# Designing a minibinder for a GFA family protein

The target is a GFA family protein from Pseudomonadota.

Target sequence: MSDRLYTASCLCGGVRIDLSAEPGAIDICHCSMCRKAQGSAFASNAPVDARAVSLVSGSELLASYASSPGHERVFCRKCGSPLFSRNARHPGVLRIRMGIVNEPVGARPHAHYHVESKANWWDINDDLPRRYAPNDDIPPGTE

Starting binder sequence: QSLIEEFVDLFDRFANGDEDAADDLFLVGQRLQNSKDEEDRRLFNAYYSEYEAFRDYYQDYYGF

Backbone model:
């Protein structure tokens, strides 16, 4: 029997992932790269132990874009669904795009990041902490 | 080894310069903070300030 807690899949169903660990706190990222990569006002990503992520099917459909050295955004090349990101400097952690998880999760949003780049047509209406980019040094996703 | 003991060991390794402990420290802290075990959460609260400082460092460097 599988020790699977959750399933995740892309829009076309070709990529299927099992998660054997609970996703961590959900980070809401407003940076322009996240908005473009997900076609949305923000990205909703949660950290997961990389050892708990099992690709069940669709390895041939995985594609990636290196948005900065060592940082890759993985998506389905057939349907375009964003799936997860990873950073080579932190190989133990994957950041799953919470929209692809099929079952109800216990994880909840923790904070807003890069609020300086928030889409002007969307308003934050919660009391979660709001963080802004470090002033001018490194944009998110550019390690 | 209990989850809190694992956390304390990882935190000690990271504090002593073992950068290889960072990912596991981050992940174990996430699990403790959201544990259904009330004792895990209570004991974790004693380390809350230290973990949050580490999380801010880790998240700012790691990206999304």
């Amino acid at each position: 029997m599988s020790d699977r807690l959750y399933t995740a899949s892309c829009l076309c169903g070709g990529v299927r992932i099992d998660l054997s660990a609970e996703p961590g706190a959900i980070d809401i990222c407003h940076c322009s790269m996240c908005r473009k990569a997900q076609g949305s006002a923000f990205a909703s990503n949660a950290p997961v132990d990389a050892r708990a992520v099992s690709l069940v099917s669709g390895s041939e459909l995985l594609a990636s874009y290196a948005s900065s050295p060592g940082h890759e955004r993985v998506f389905c090349r057939k349907c375009g669904s964003p799936l997860f990101s990873r950073n080579a400097r932190h190989p133990g952690v994957l950041r799953i795009r919470m929209g692809i998880v099929n079952e109800p999760v216990g994880a909840r949003p923790h904070a807003h990041y890069h609020v300086e780049s928030k889409a002007n047509w969307w308003d934050i209406n919660d009391d979660l902490p709001r963080r802004y980019a470090p002033n001018d040094d490194i944009p998110p996703g550019t390690e | 080894q209990s989850l809190i003991e694992e956390f304390v060991d990882l935190f000690d390794r990271f504090a002593n310069g073992d950068e290889d402990a960072a990912d596991d420290l981050f992940l174990v802290g996430q699990r403790l903070q959201n544990s259904k075990d009330e004792e895990d959460r209570r004991l974790f609260n004693a380390y809350y300030s230290e973990y949050e400082a580490f999380r801010d460092y880790y998240q700012d460097y790691y990206g999304f």

All structures and outcomes described here are computed predictions; none comes from an experiment.

## The helices and the C-terminal tail

Q: The starting binder is the first baseline. Its E50, in helix 3, has no lasting contact with the target. What does reversing the charge with E50R do?

A: The substitution is predicted to be tolerated, with no real change, and is not kept. R50 also finds no steady partner, which probably explains why either charge serves, although a few contacts shift elsewhere.

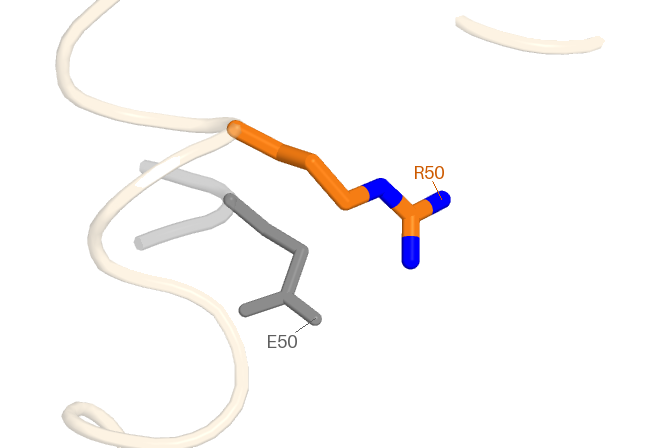
E50R, with no target residue near enough to draw; close-ups show the old side chain in gray, the new one in orange and target residues in blue. Here and below, any dashes link polar atoms that lie close in one sampled model; the description keeps to bonds found in a majority of the models.

Q: Binder Q30, in helix 2, hydrogen-bonds to the backbone of target A25, and the backbone of tail residue Y62 bonds to target N87. How does Q30Y with Y62F fare?

A: The calculation strongly disfavors this mutant and cannot place it reliably. A bulky ring may fit poorly beside target A25, but the pair does not isolate that effect.

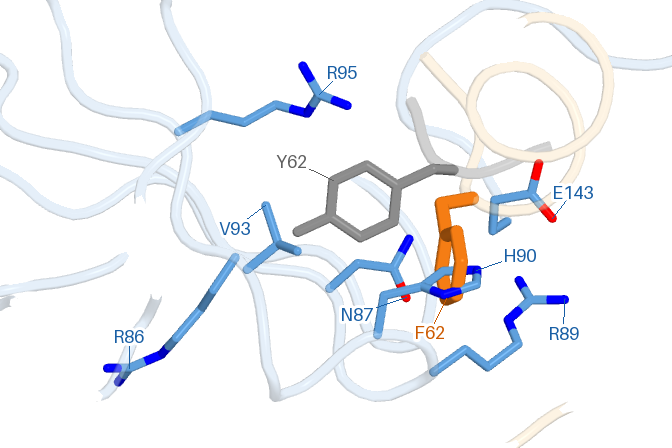
Y62F laid onto the baseline pose, near target N87, R89, H90 and R95.

Q: Binder E52, in helix 3, only grazes target H110. What happens with E52G?

A: The predicted loss is large, and no dependable pose emerges. So faint a contact does not explain this. Glycine's flexibility may destabilize the helix.

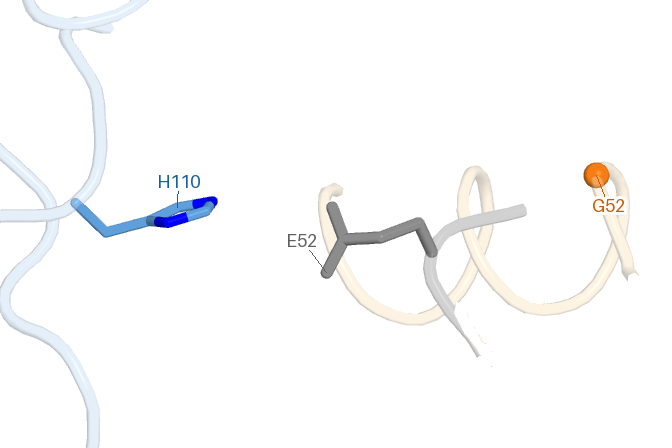
E52G laid onto the baseline pose, beside target H110.

Q: What if Q30Y is combined with E52K, changing the binder residues that meet target A25 and H110?

A: The pair is predicted to be very damaging, leaving the binder's position uncertain. Lysine suits helices, so the acid removed by both E52G and E52K may matter. However, Q30Y could also be responsible.

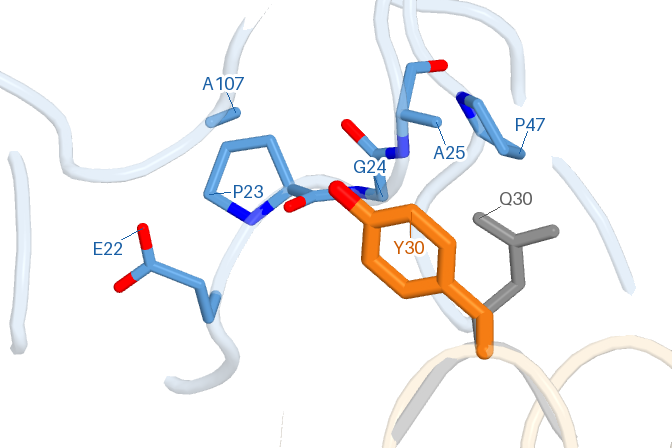
Q30Y overlaid on the baseline pose, near target G24, A25 and P47.

Q: In helix 3, binder R55 hydrogen-bonds to and lies against target H110, while binder Y58 rests on target H90. What follows from R55K with Y58T?

A: The modelled interface deteriorates sharply, with no convincing arrangement of the two chains. The shorter side chains may fail to reach their histidines, though their effects cannot be separated here.

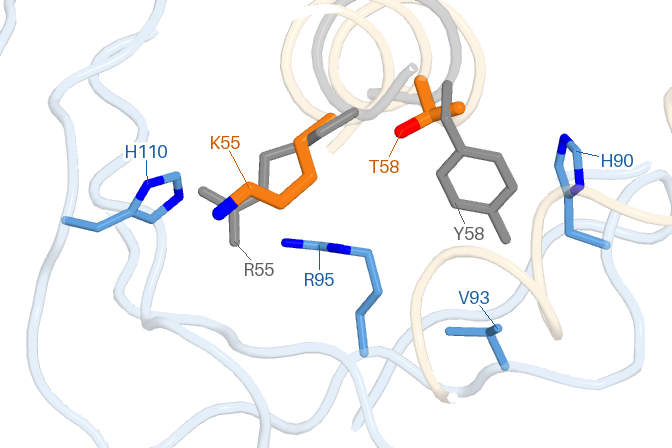
R55K and Y58T, with target H90, V93, R95 and H110.

Q: Binder D23, in helix 2, hydrogen-bonds to target H90 and the G92 backbone. Tail residue Q59 bonds to target D27, R95 and Y113. How do D23L and Q59R fare together?

A: They are predicted to be very harmful, and the mutant has no reliable pose. Leucine cannot make aspartate's side-chain hydrogen bonds, and arginine may be repelled by target R95; either could contribute. The starting binder remains the baseline.

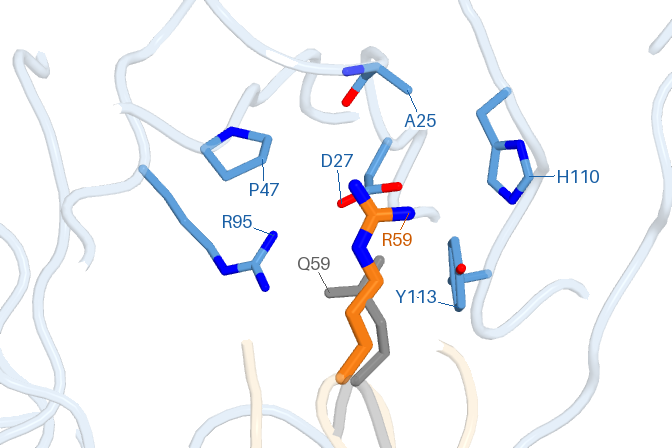
Q59R laid onto the baseline pose, near target D27, R95 and Y113.

Q: Binder Q33, in helix 2, has no consistent partner, and binder Y62 bonds through its backbone to target N87. What does Q33L with Y62F do?

A: The modelled interface improves greatly, and this mutant becomes the baseline. L33 nestles against target A25 and H110 and makes a backbone hydrogen bond to the latter, while F62 rests on target S68. Binder L27 gains contact with target P47 and V48, although binder R55 loses target H110. Added nonpolar packing plausibly drives the gain, but neither substitution can take sole credit. Y62F also appeared in a strongly disfavored pair, which shows how little a pair says about one member.

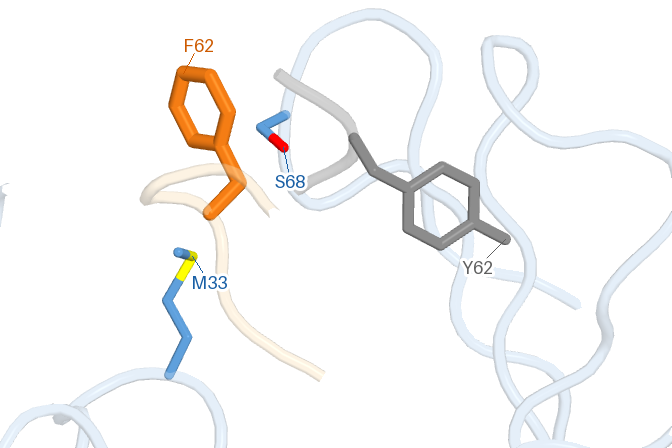
Y62F with target M33 and S68, the old binder laid onto the new pose.

Q: In this baseline, tail residue G63 only brushes target H71 and H114. What is the effect of G63D?

A: It is predicted to be advantageous and joins Q33L and Y62F in the baseline. D63 hydrogen-bonds to target H71 and N87, and its backbone bonds to target R95. Packing against that arginine passes from binder F64 to F26. Aspartate probably helps by offering hydrogen-bond acceptors to a polar patch, and it may also make the tail less floppy.

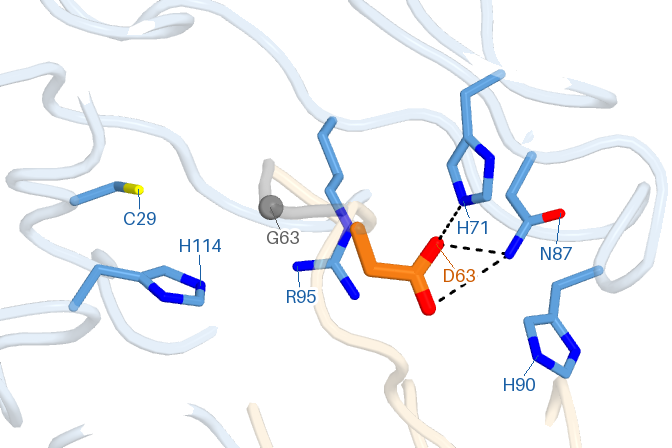
G63D among target H71, N87, R95 and H114.

## Helix 2 beside target H90 and H110

Q: Binder D23 sits against target H90, G92 and V93, and binder L33 against target A25 and H110. What comes of D23T with L33W?

A: A large loss is predicted, and the binder cannot be docked with confidence. Threonine may not reproduce aspartate's hydrogen bonds, or tryptophan may be too big for leucine's place.

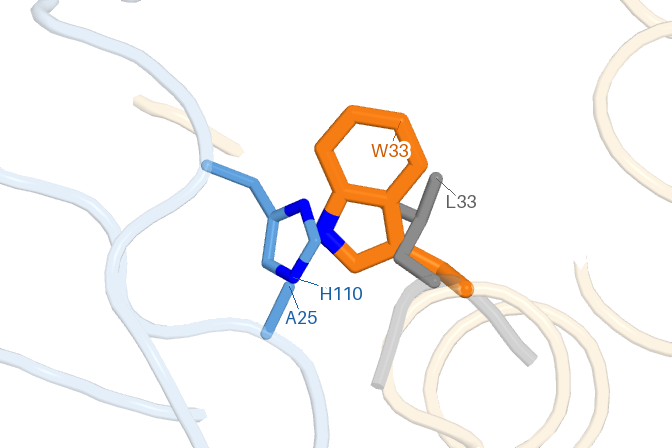
L33W overlaid on the baseline pose, with target A25 and H110.

Q: D23E keeps the charge of the binder residue beside target H90 and G92 and lengthens it by one carbon. How does it compare?

A: The calculation disfavors it heavily. E23 retains the same contacts, so these do not explain the result. Elsewhere, binder F26, R31 and F62 lose target R95, E22 and S68, respectively, suggesting that the extra length may disturb the wider fit.

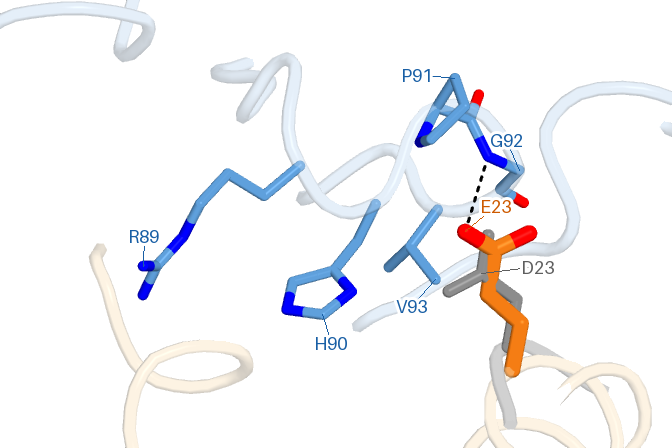
D23E beside target H90, P91, G92 and V93.

## The tip of the tail

Q: Binder D63 bonds to target H71, N87 and R95. Binder F64 lies against target D27, C29, Y113 and H114, with backbone bonds to target S85 and R97. What do D63N and F64H do together?

A: The pair is predicted to be harmful. N63 keeps only a faint contact with target H71, and H64 settles against target C29, C31 and C34. Losing the charge, making the ring more polar, or both may undo the tail's hydrogen bonding.

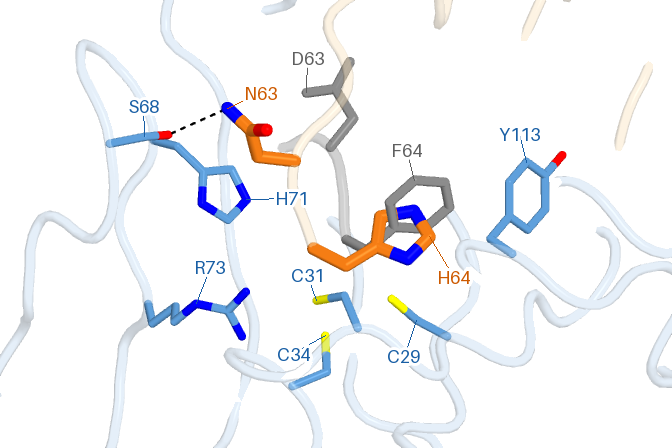
D63N and F64H, with target C29, C31, C34 and H71.

Q: What if F64I alone replaces the binder's ring beside target C29 and Y113 with a branched aliphatic side chain?

A: The modelled interface deteriorates severely, and the binder shifts. I64 touches target R95 in place of the ring's former partners, and binder D23 loses its hydrogen bond to target H90. Hydrophobicity alone seems insufficient here; shape probably matters too.

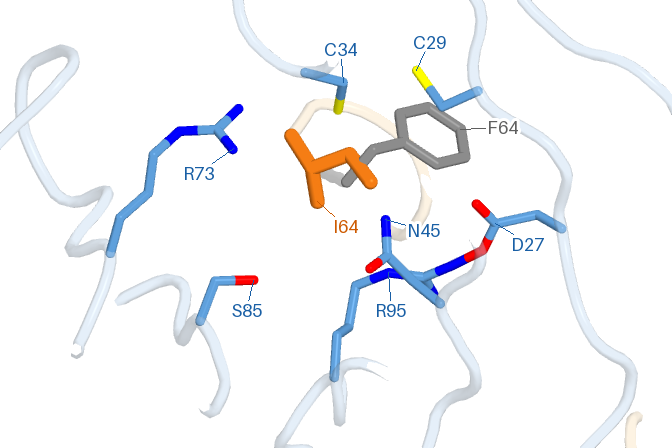
F64I near target D27, C29, S85 and R95.

## Charged and nonpolar contacts across the interface

Q: Binder D56, in helix 3, forms a salt bridge with target R131. How does D56Y fare?

A: It is predicted to be highly damaging. Y56 leans on target D137, the salt bridge disappears, and binder Y58 loses its hydrogen bonds to target H90. Accommodating the large ring may disturb neighboring contacts.

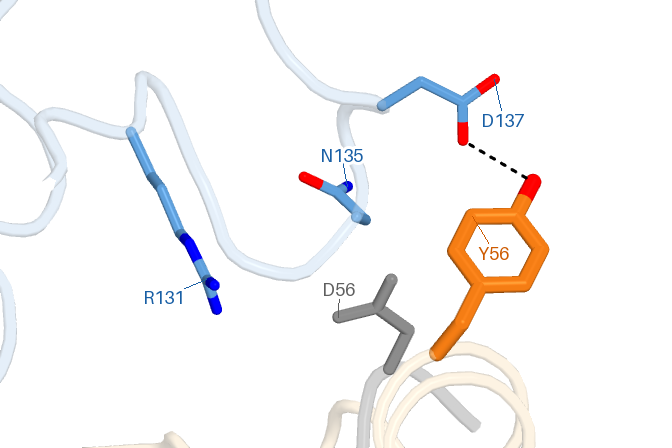
D56Y with target R131, N135 and D137.

Q: Binder L27, in helix 2, covers target P47, V48, D49 and V93, while binder R55 lies near the similarly charged target R131. What results from L27F with R55N?

A: The result is a large predicted loss. F27 keeps the same partners and N55 has no steady one, but the pose moves and binder D23 loses contacts with target H90 and G92. The larger ring may displace helix 2, outweighing any relief of charge repulsion, although R55N could itself contribute.

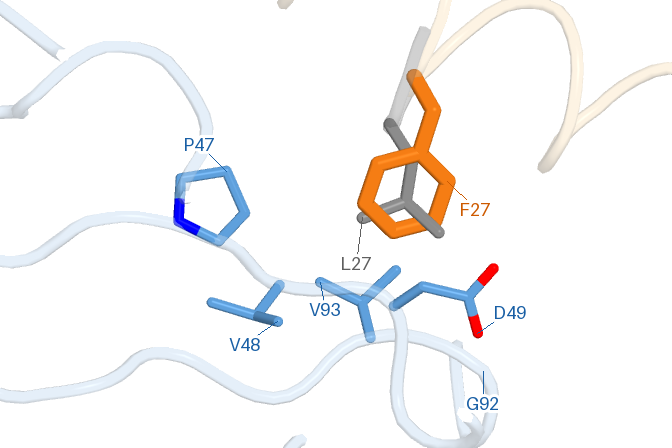
L27F against target P47, V48, D49 and V93.

Q: Binder F64 contacts target D27, C29, Y113 and H114. What about F64L, which branches farther from the backbone than isoleucine?

A: This mutant is disfavored by the calculation, though less severely than F64I. L64 keeps target C29 and Y113 and makes backbone bonds to target N45, S85, R95 and R97, but no longer packs against D27 or H114. Leucine apparently fills the ring's place only in part.

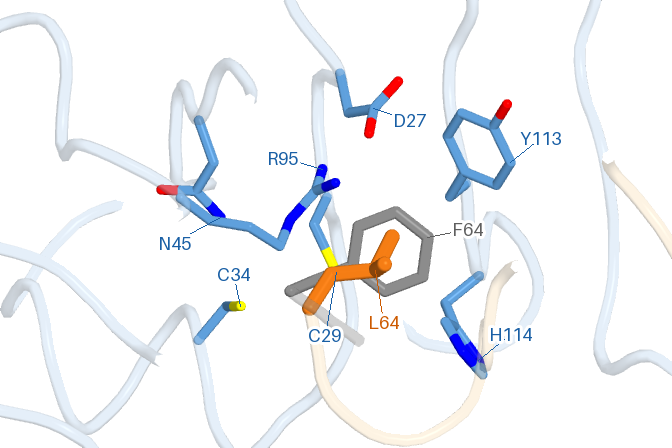
F64L among target D27, C29, Y113 and H114.

Q: In helix 2, binder F26 lies on target P47, V93 and R95. Binder N34 hydrogen-bonds to target H110 and the backbones of target P23, G24 and R108. What happens with F26S and N34R?

A: Together they are predicted to be very harmful, and no trustworthy pose is found. Serine gives up a broad nonpolar surface, while arginine may be too long for asparagine's hydrogen-bonding site. Either could account for the loss.

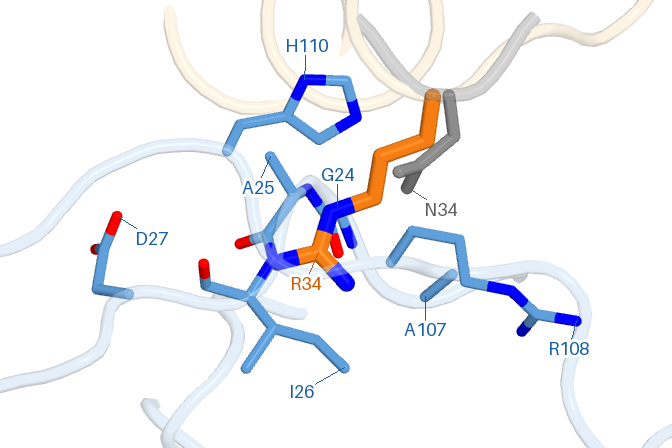
N34R laid onto the baseline pose, near target G24, A107, R108 and H110.

## Helix 3 beside target R131 and H90

Q: How does D56H fare at the binder position that forms a salt bridge with target R131?

A: It is predicted to be harmless but brings no gain, so the baseline keeps D56. H56 rests against target N135, and binder R55 gains contacts with target Y113. The salt bridge thus appears replaceable, and the damage from D56Y more likely reflects tyrosine's size or shape.

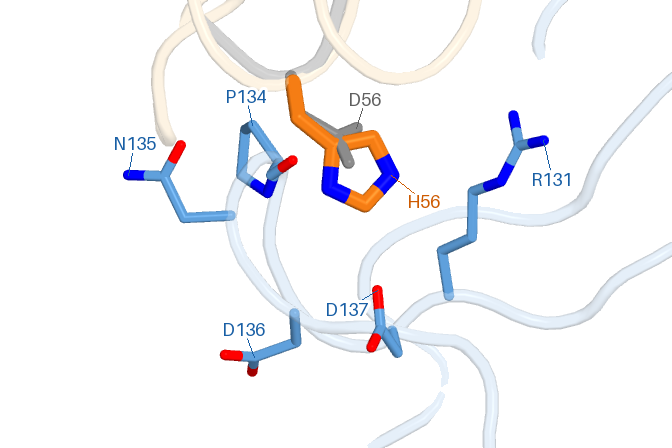
D56H near target R131, P134 and N135.

Q: Binder Y58 both packs against and hydrogen-bonds to target H90. What does Y58T do by itself?

A: The modelled interface deteriorates greatly. T58 has no lasting target contact, the pose shifts, and binder D23 also loses its hydrogen bond to target H90. Binder D60 and Y61 bond to that histidine instead, without making up the loss. The tyrosine probably helps set the binder's orientation.

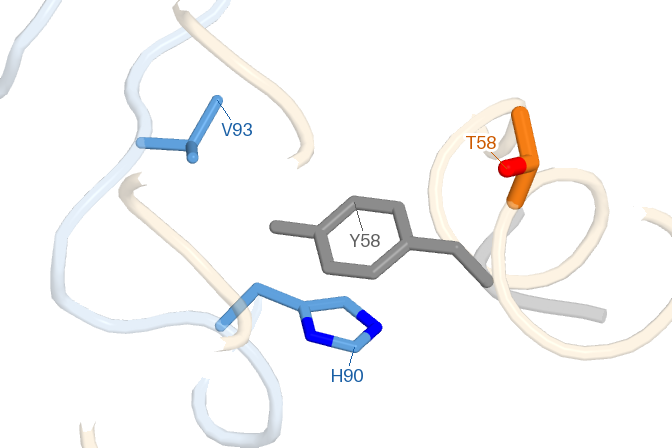
Y58T with target H90 and V93.

## The whole interface

The best design carries Q33L, Y62F and G63D. It is strongly favored over the starting binder, and its interface is predicted with confidence.

Final binder sequence: QSLIEEFVDLFDRFANGDEDAADDLFLVGQRLLNSKDEEDRRLFNAYYSEYEAFRDYYQDYFDF

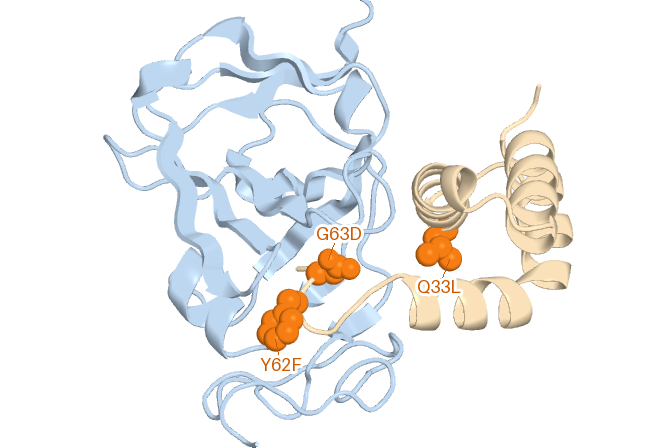
The final complex, with the target pale blue, the binder pale orange and side chains that differ from the start as orange spheres.

The predictions favor a binder that engages this target through helix 2, helix 3 and the tail. On helix 2, they favor nonpolar F26 and L27 over target P47 and V93, leucine at 33 against target A25 and H110, and a compact hydrogen-bonding N34 beside the target backbone, though the evidence for these comes from paired substitutions. Single substitutions give firmer support to the short acid D23 and the aromatic Y58, which both hold target H90.

In the tail, the favored design has F62 against target M33, S68 and H71, aspartate at 63 bonding to target H71 and N87, and phenylalanine at 64 against target C29, Y113 and H114. There is some freedom on helix 3, where binder position 50 accepts arginine and 56 accepts histidine.

The predictions argue against lengthening binder D23, placing glycine at 52 or tyrosine at 56, and trading the rings at 58 and 64 for smaller branched side chains. Larger aromatics at 27, 30 and 33 also warrant caution, since each appears only in strongly disfavored pairs.